# Nanobody substitutions against clostridial outer membrane protein assembly factor BamE

Target: MKEFVWKHKKLTVIGFAILFFFSRNIIIHTFSTEKWEKYPENRVDMVDDLLEKNELLGMTKQEVFLLLGQPTENAYFKTENNMVYYLGPERGLIRIDSEWLVLEIQENRVSKVDICRD

Starting nanobody, numbered sequentially: EVQLVESGGGLVQPGGSLRLSCAASGRTSSIRSMAWFRQAPGQEREFVAGILWKTGASLYADSVRGRFTNSRDNSKNTLYLQMNSLRAEDTAVYYCAAVESGDLDDVKDVDSWDYWGQGTLVTVSS

This is the structural model for those sequences.
Amino acid sequence: MKEFVWKHKKLTVIGFAILFFFSRNIIIHTFSTEKWEKYPENRVDMVDDLLEKNELLGMTKQEVFLLLGQPTENAYFKTENNMVYYLGPERGLIRIDSEWLVLEIQENRVSKVDICRD
Amino acid sequence: EVQLVESGGGLVQPGGSLRLSCAASGRTSSIRSMAWFRQAPGQEREFVAGILWKTGASLYADSVRGRFTNSRDNSKNTLYLQMNSLRAEDTAVYYCAAVESGDLDDVKDVDSWDYWGQGTLVTVSS
């Protein structure tokens, strides 16, 4: 009886630890405008969720500004006709470069969405 | 045409709360975004908060971030502004704005918005 209870407590603790890690992972990877503006270094963790839940193609610059806030100033990929957002250090084990979201604009609308590394 | 009517303004003590409403009527299916602006006496109309209507994503002016919250009720075509921790500098006439197109790229520019309400007065005074 006591060893059976002890094994069930151990399995229960392991189960909660697994649920905690999965719940934390979901929170980290879920996009929101608040997290995006507050944590620019962590945008790489939520950009896939952003793109899955939001069809950026066809959005106006005003709508992109409301969704993502101010584009990154002095961005490496900036051109006359795009909006560029810093995403943070590149994903992977060796994180030397940075990742960037690059939105090409035609006629005040997003015409192309790219993720670029510098 | 879209008509916007604000309500919920009033007198409140510092640290208090108010909830503003902006009811949209008319051709509301064409609305892409809505916003709150405010104008204190002798000041220019300034951006407070904006919302992308399709998703509910909201952008806030730095002066109100963390204190004010946008929300929307699509079934009532109504934009809400929950204002908490109110301060004397929040005293202003609050205007609701809406846009059908996105021809301009500066959400803080009053010329970016197609429709305006008549305003509701918020006074924060002890």

All structures and outcomes here are computed predictions, not measurements.

## V99A/S112G

Q: True or false: V99A/S112G changes predicted binding very little.

A: False; predicted binding improves greatly, making this the best design so far. Both CDR3 positions previously grazed target Q62. A99 still does, while G112 forms a backbone hydrogen bond to it. Binder S33 also bonds to Q62 and R32 gains target T60, although V107 loses Q62. Smaller side chains may let the loop settle closer.

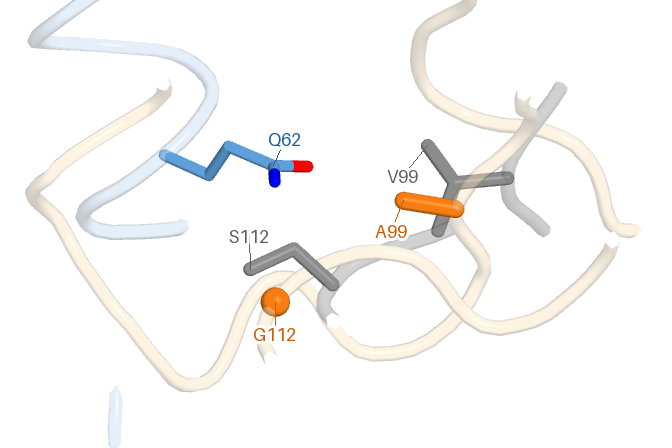
V99A/S112G near Q62, with old side chains gray, new ones orange and target residues blue. In every panel, a dashed line is a polar contact in that particular model; the description keeps to bonds found in a majority of the models.

## S58G/G102V

Q: Would ordering S58G/G102V give a better predicted binder?

A: No, a far worse one, with no reliable pose. S58 in CDR2 brushed target T33 and L66, and G102 in CDR3 made a backbone hydrogen bond to target N108. That bond may need glycine's flexibility.

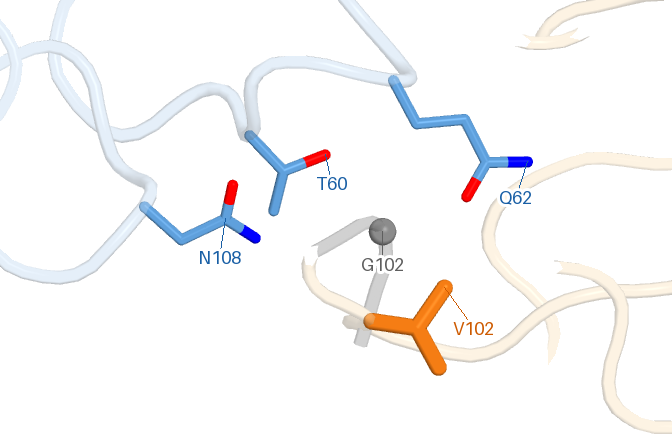
G102V near target T60, Q62 and N108.

## G50A/G112P

Q: How does G50A/G112P compare with the best design so far in predicted affinity?

A: It falls far short, and its placement is uncertain. G50 in CDR2 lay just against target L66. Proline at 112 stiffens the backbone and removes its amide hydrogen, plausibly disrupting the bond to target Q62.

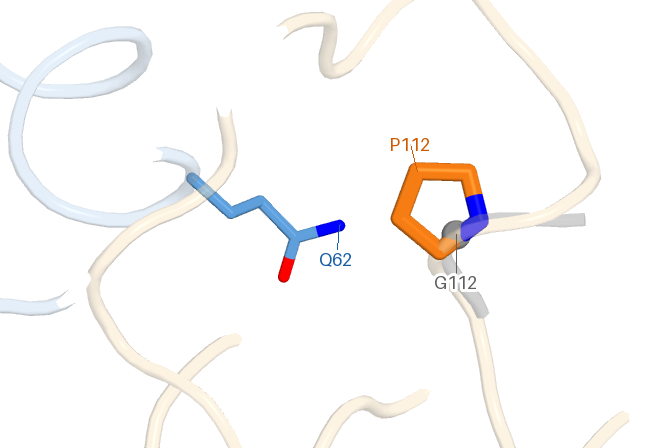
G112P overlaid on the earlier pose, near target Q62.

## L52N/K108Y

Q: Does L52N/K108Y raise predicted binding?

A: Yes, it goes up, and this mutant becomes the best design so far. In CDR2, L52 rested against target E63 and L67; N52 instead hydrogen-bonds to the E63 backbone. In CDR3, K108 had no steady partner, whereas Y108 lays its ring against target F65. Binder A57 gains target L67, and L59 loses target E37. Either substitution could account for the gain.

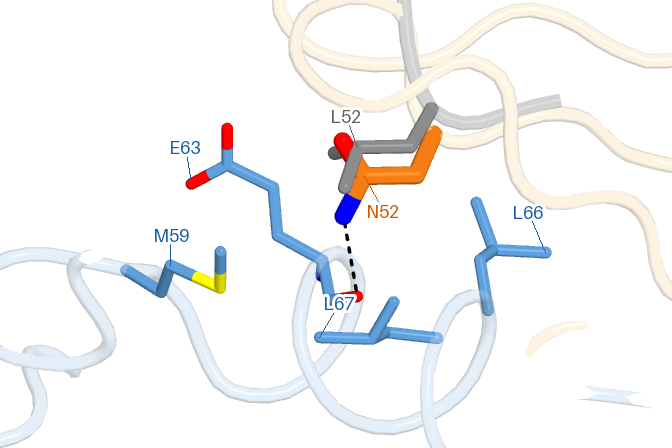
L52N near target M59, E63, L66 and L67.

## A57V/V107W

Q: Does A57V/V107W improve predicted affinity?

A: No, it drops steeply, and no convincing pose emerges. A57 in CDR2 sat against target L67, and V107 in CDR3 against target F65 and L66. These hydrophobic contacts may leave little room for larger side chains.

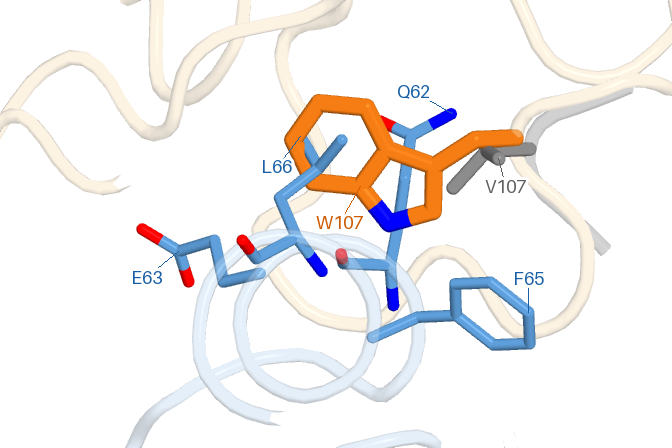
V107W overlaid on the earlier pose, near target Q62, F65 and L66.

## L59R/W113V

Q: True or false: L59R/W113V leaves predicted binding nearly unchanged.

A: False; it deteriorates sharply, with no dependable pose. L59 in CDR2 contacted target F65, and W113 in CDR3 covered target Q62. Adding charge at one site and removing a broad ring at the other probably costs packing.

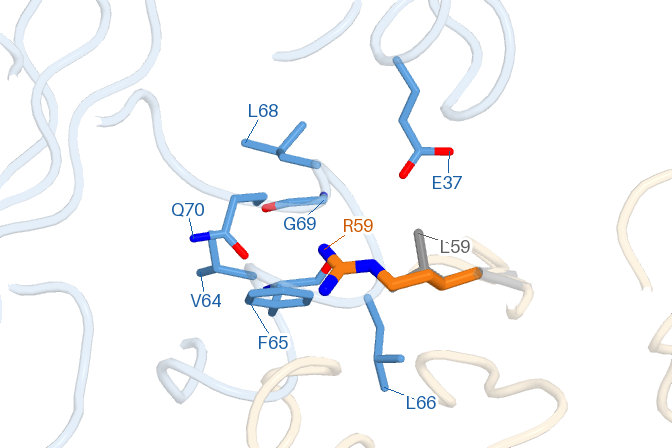
L59R overlaid on the earlier pose, near target E37, F65 and L66.

## I51P/S58R

Q: Would choosing I51P/S58R give a better predicted binder?

A: No, a much worse one, which the prediction cannot place with confidence. Both CDR2 residues only skimmed target L66, with S58 also near target T33, so contacts explain little. Proline may distort the binder's strand.

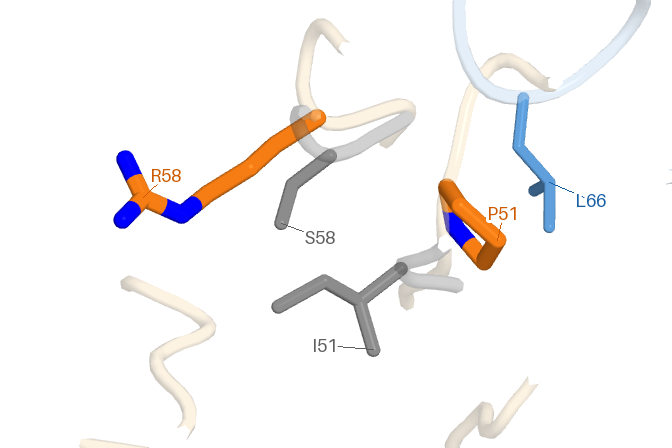
I51P/S58R overlaid on the earlier pose, near target L66.

## N52F/G112Y

Q: How does N52F/G112Y compare in predicted affinity?

A: It trails the best design so far by a wide margin and lacks a trustworthy pose. Phenylalanine cannot reproduce N52's side-chain hydrogen bond to target E63, and tyrosine may crowd the spot where G112 bonded to target Q62.

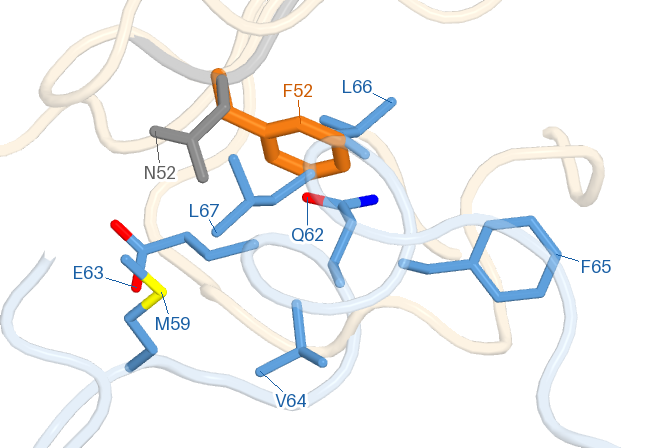
N52F overlaid on the earlier pose, near target E63, L66 and L67.

## R32S/D105G

Q: Is R32S/D105G predicted to bind better?

A: No, far worse. R32 in CDR1 lay against target T60 and formed a salt bridge with target E63; S32 merely packs against E63. In CDR3, D105 contacted target K61, while G105 only grazes target Q62. Binder S33 also loses its bond to Q62. These losses apparently outweigh any relief from separating R32 and the positive target R109.

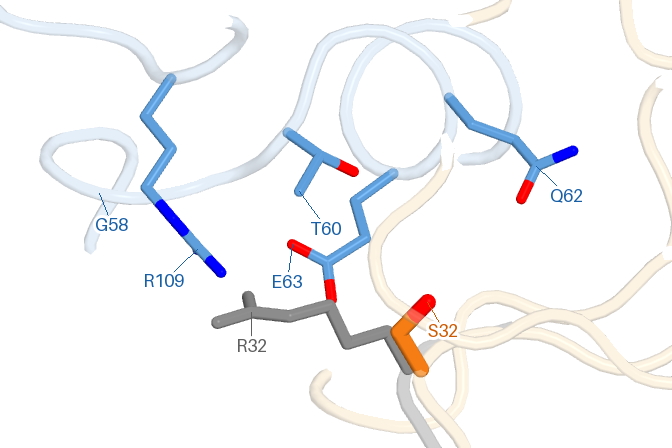
R32S near target T60, E63 and R109.

## N52R/G102D

Q: Does N52R/G102D improve predicted affinity?

A: No, it falls heavily, leaving the pose unresolved. Arginine may be too long to copy N52's bond to the target E63 backbone. Aspartate, like valine earlier, may constrain the loop where G102 bonded to target N108.

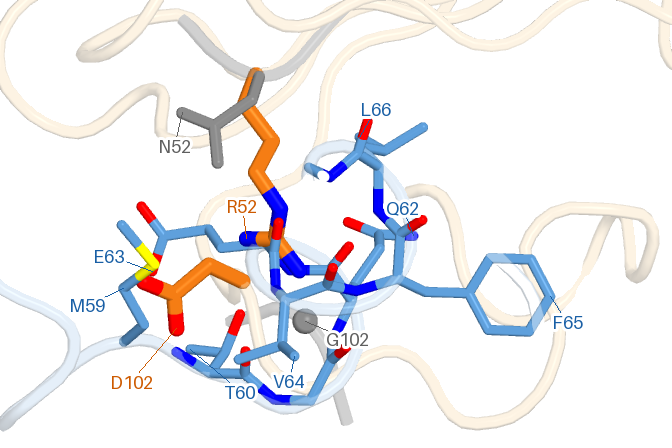
N52R/G102D overlaid on the earlier pose, near target Q62, E63 and L66.

## S33K/S101Y

Q: True or false: S33K/S101Y barely alters predicted binding.

A: False; it worsens greatly, and the nanobody adopts a different pose. S33 in CDR1 hydrogen-bonded to target Q62, and S101 in CDR3 made a backbone bond to target N108. Neither replacement finds a steady partner, suggesting that at least one is too bulky.

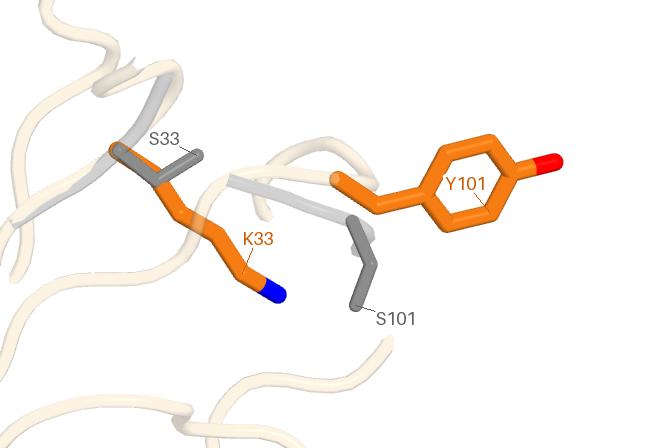
S33K/S101Y with the old binder overlaid on the new pose and no target residue close enough to draw.

## N52L/G112S

Q: Would ordering N52L/G112S give a better predicted binder?

A: No, a worse one. L52 again packs against target E63 and L67 but gives up the hydrogen bond, and binder A57 loses L67. S112 keeps the backbone bond to target Q62, so that bond does not require glycine. The contacts point toward position 52, without isolating it.

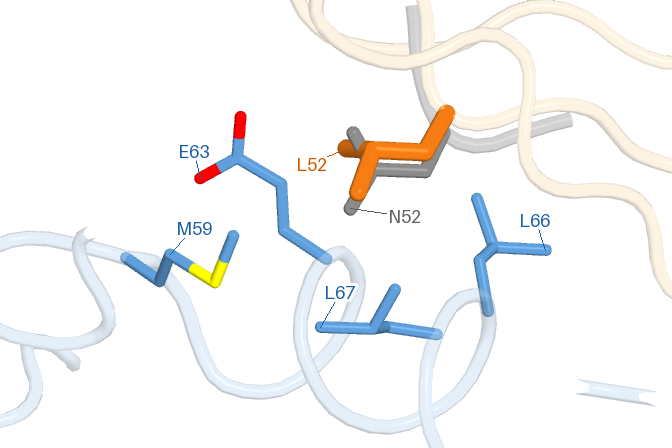
N52L near target M59, E63, L66 and L67.

## R32H/W113Y

Q: How does R32H/W113Y compare in predicted affinity?

A: It lands far below the best design so far, with no credible pose. Histidine, shorter and mostly neutral, is a poor substitute in R32's salt bridge with target E63. Tyrosine may cover target Q62 less fully than W113 did.

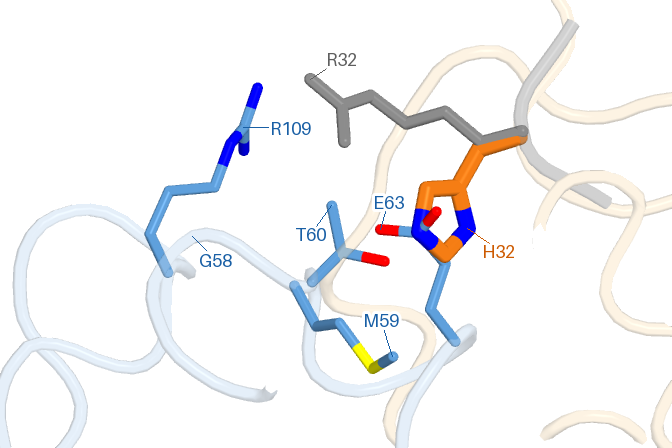
R32H overlaid on the earlier pose, near target T60, E63 and R109.

## R32G/L104Y

Q: Does R32G/L104Y raise predicted binding?

A: No, it stays about the same, and the mutant is not kept. G32 hardly reaches target E63, but binder K54 takes over the salt bridge, likewise near target R109. In CDR3, L104 only brushed target K61 and Q62, whereas Y104 nestles against target K61, F65, P71 and M83. These gains may offset the missing arginine.

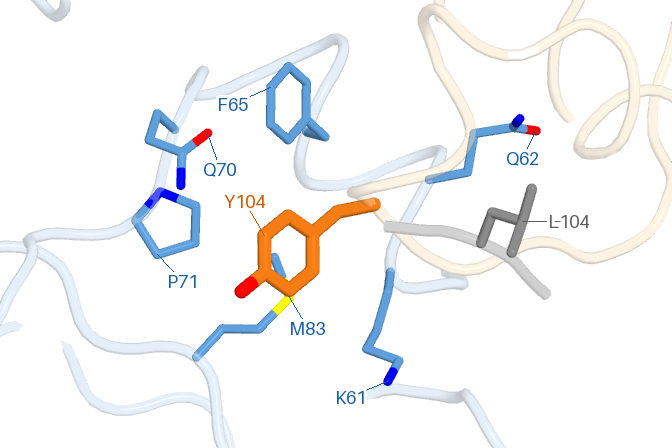
L104Y near target K61, F65, P71 and M83, with the old binder overlaid on the new pose.

## L59N/V107Y

Q: Does L59N/V107Y improve predicted affinity?

A: No, it drops sharply. L59 and V107 both met target F65, and V107 also target L66; neither replacement holds a steady contact. Binder Y108 loses F65 too, and G102 loses its bond to target N108. This patch seems to prefer modest aliphatic side chains.

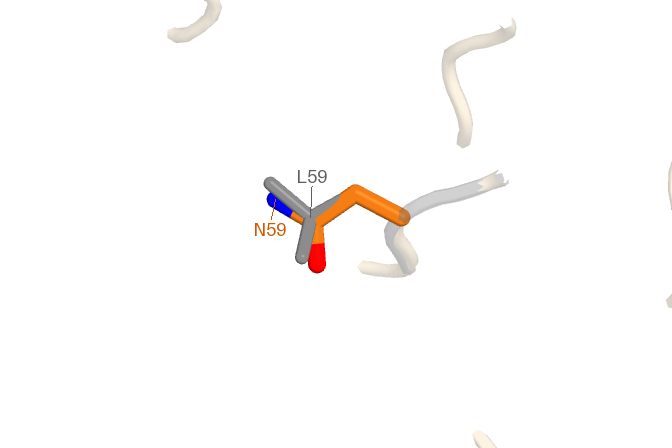
L59N with the old binder overlaid on the new pose and no target residue close enough to draw.

## S101D/L104M

Q: True or false: S101D/L104M changes predicted binding very little.

A: False; it improves, and both substitutions are kept. D101 retains serine's backbone bond to target N108, adding a side-chain hydrogen bond there and a salt bridge with target R109. M104 reaches target K61, F65, P71 and M83, a patch that leucine largely missed. Binder G102 gains a backbone bond with target Q62, and S33 packs against Q62. Binder R32 trades target T60 for a bond to the target G58 backbone, while V107 loses target L66. Charge pairing and fuller packing may both contribute.

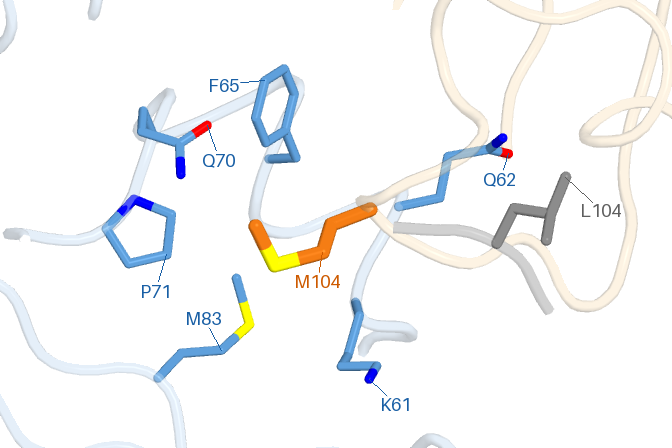
L104M near target K61, F65, P71 and M83, with the old binder overlaid on the new pose.

## What the target wants

The best design overall carries L52N/V99A/S101D/L104M/K108Y/S112G. It has a confidently modelled interface and is predicted to bind far better than the start.

Final sequence: EVQLVESGGGLVQPGGSLRLSCAASGRTSSIRSMAWFRQAPGQEREFVAGINWKTGASLYADSVRGRFTNSRDNSKNTLYLQMNSLRAEDTAVYYCAAAEDGDMDDVYDVDGWDYWGQGTLVTVSS

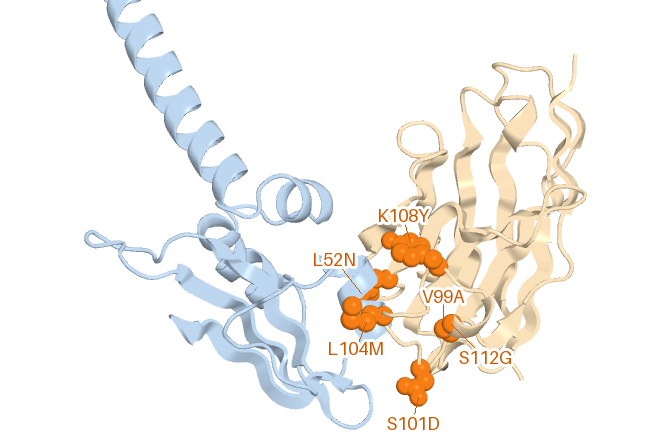
The final complex, with the target pale blue, the binder pale orange and changed side chains as orange spheres.

Substitutions came in pairs, so individual preferences are inferred. Around target F65, L66 and L67, the predictions favor hydrophobic binder residues: small A57, aliphatic L59 and V107, and aromatic Y108, with a long side chain such as M104 extending toward target P71 and M83.

Target Q62 suits small S33, G102 and G112 for hydrogen bonding, and broad W113 for packing. Target E63 suits N52 at its backbone and a positive partner, normally binder R32, at its side chain. Acidic binder residues match the positive sites: D101 beside target N108 and R109, and D103 beside target K61.

The predictions argue against bulk at binder positions 33, 52, 57, 101, 102, 107 and 112, polar or charged residues at 59, proline at 51 or 112, shrinking W113, and removing R32 without compensating contacts.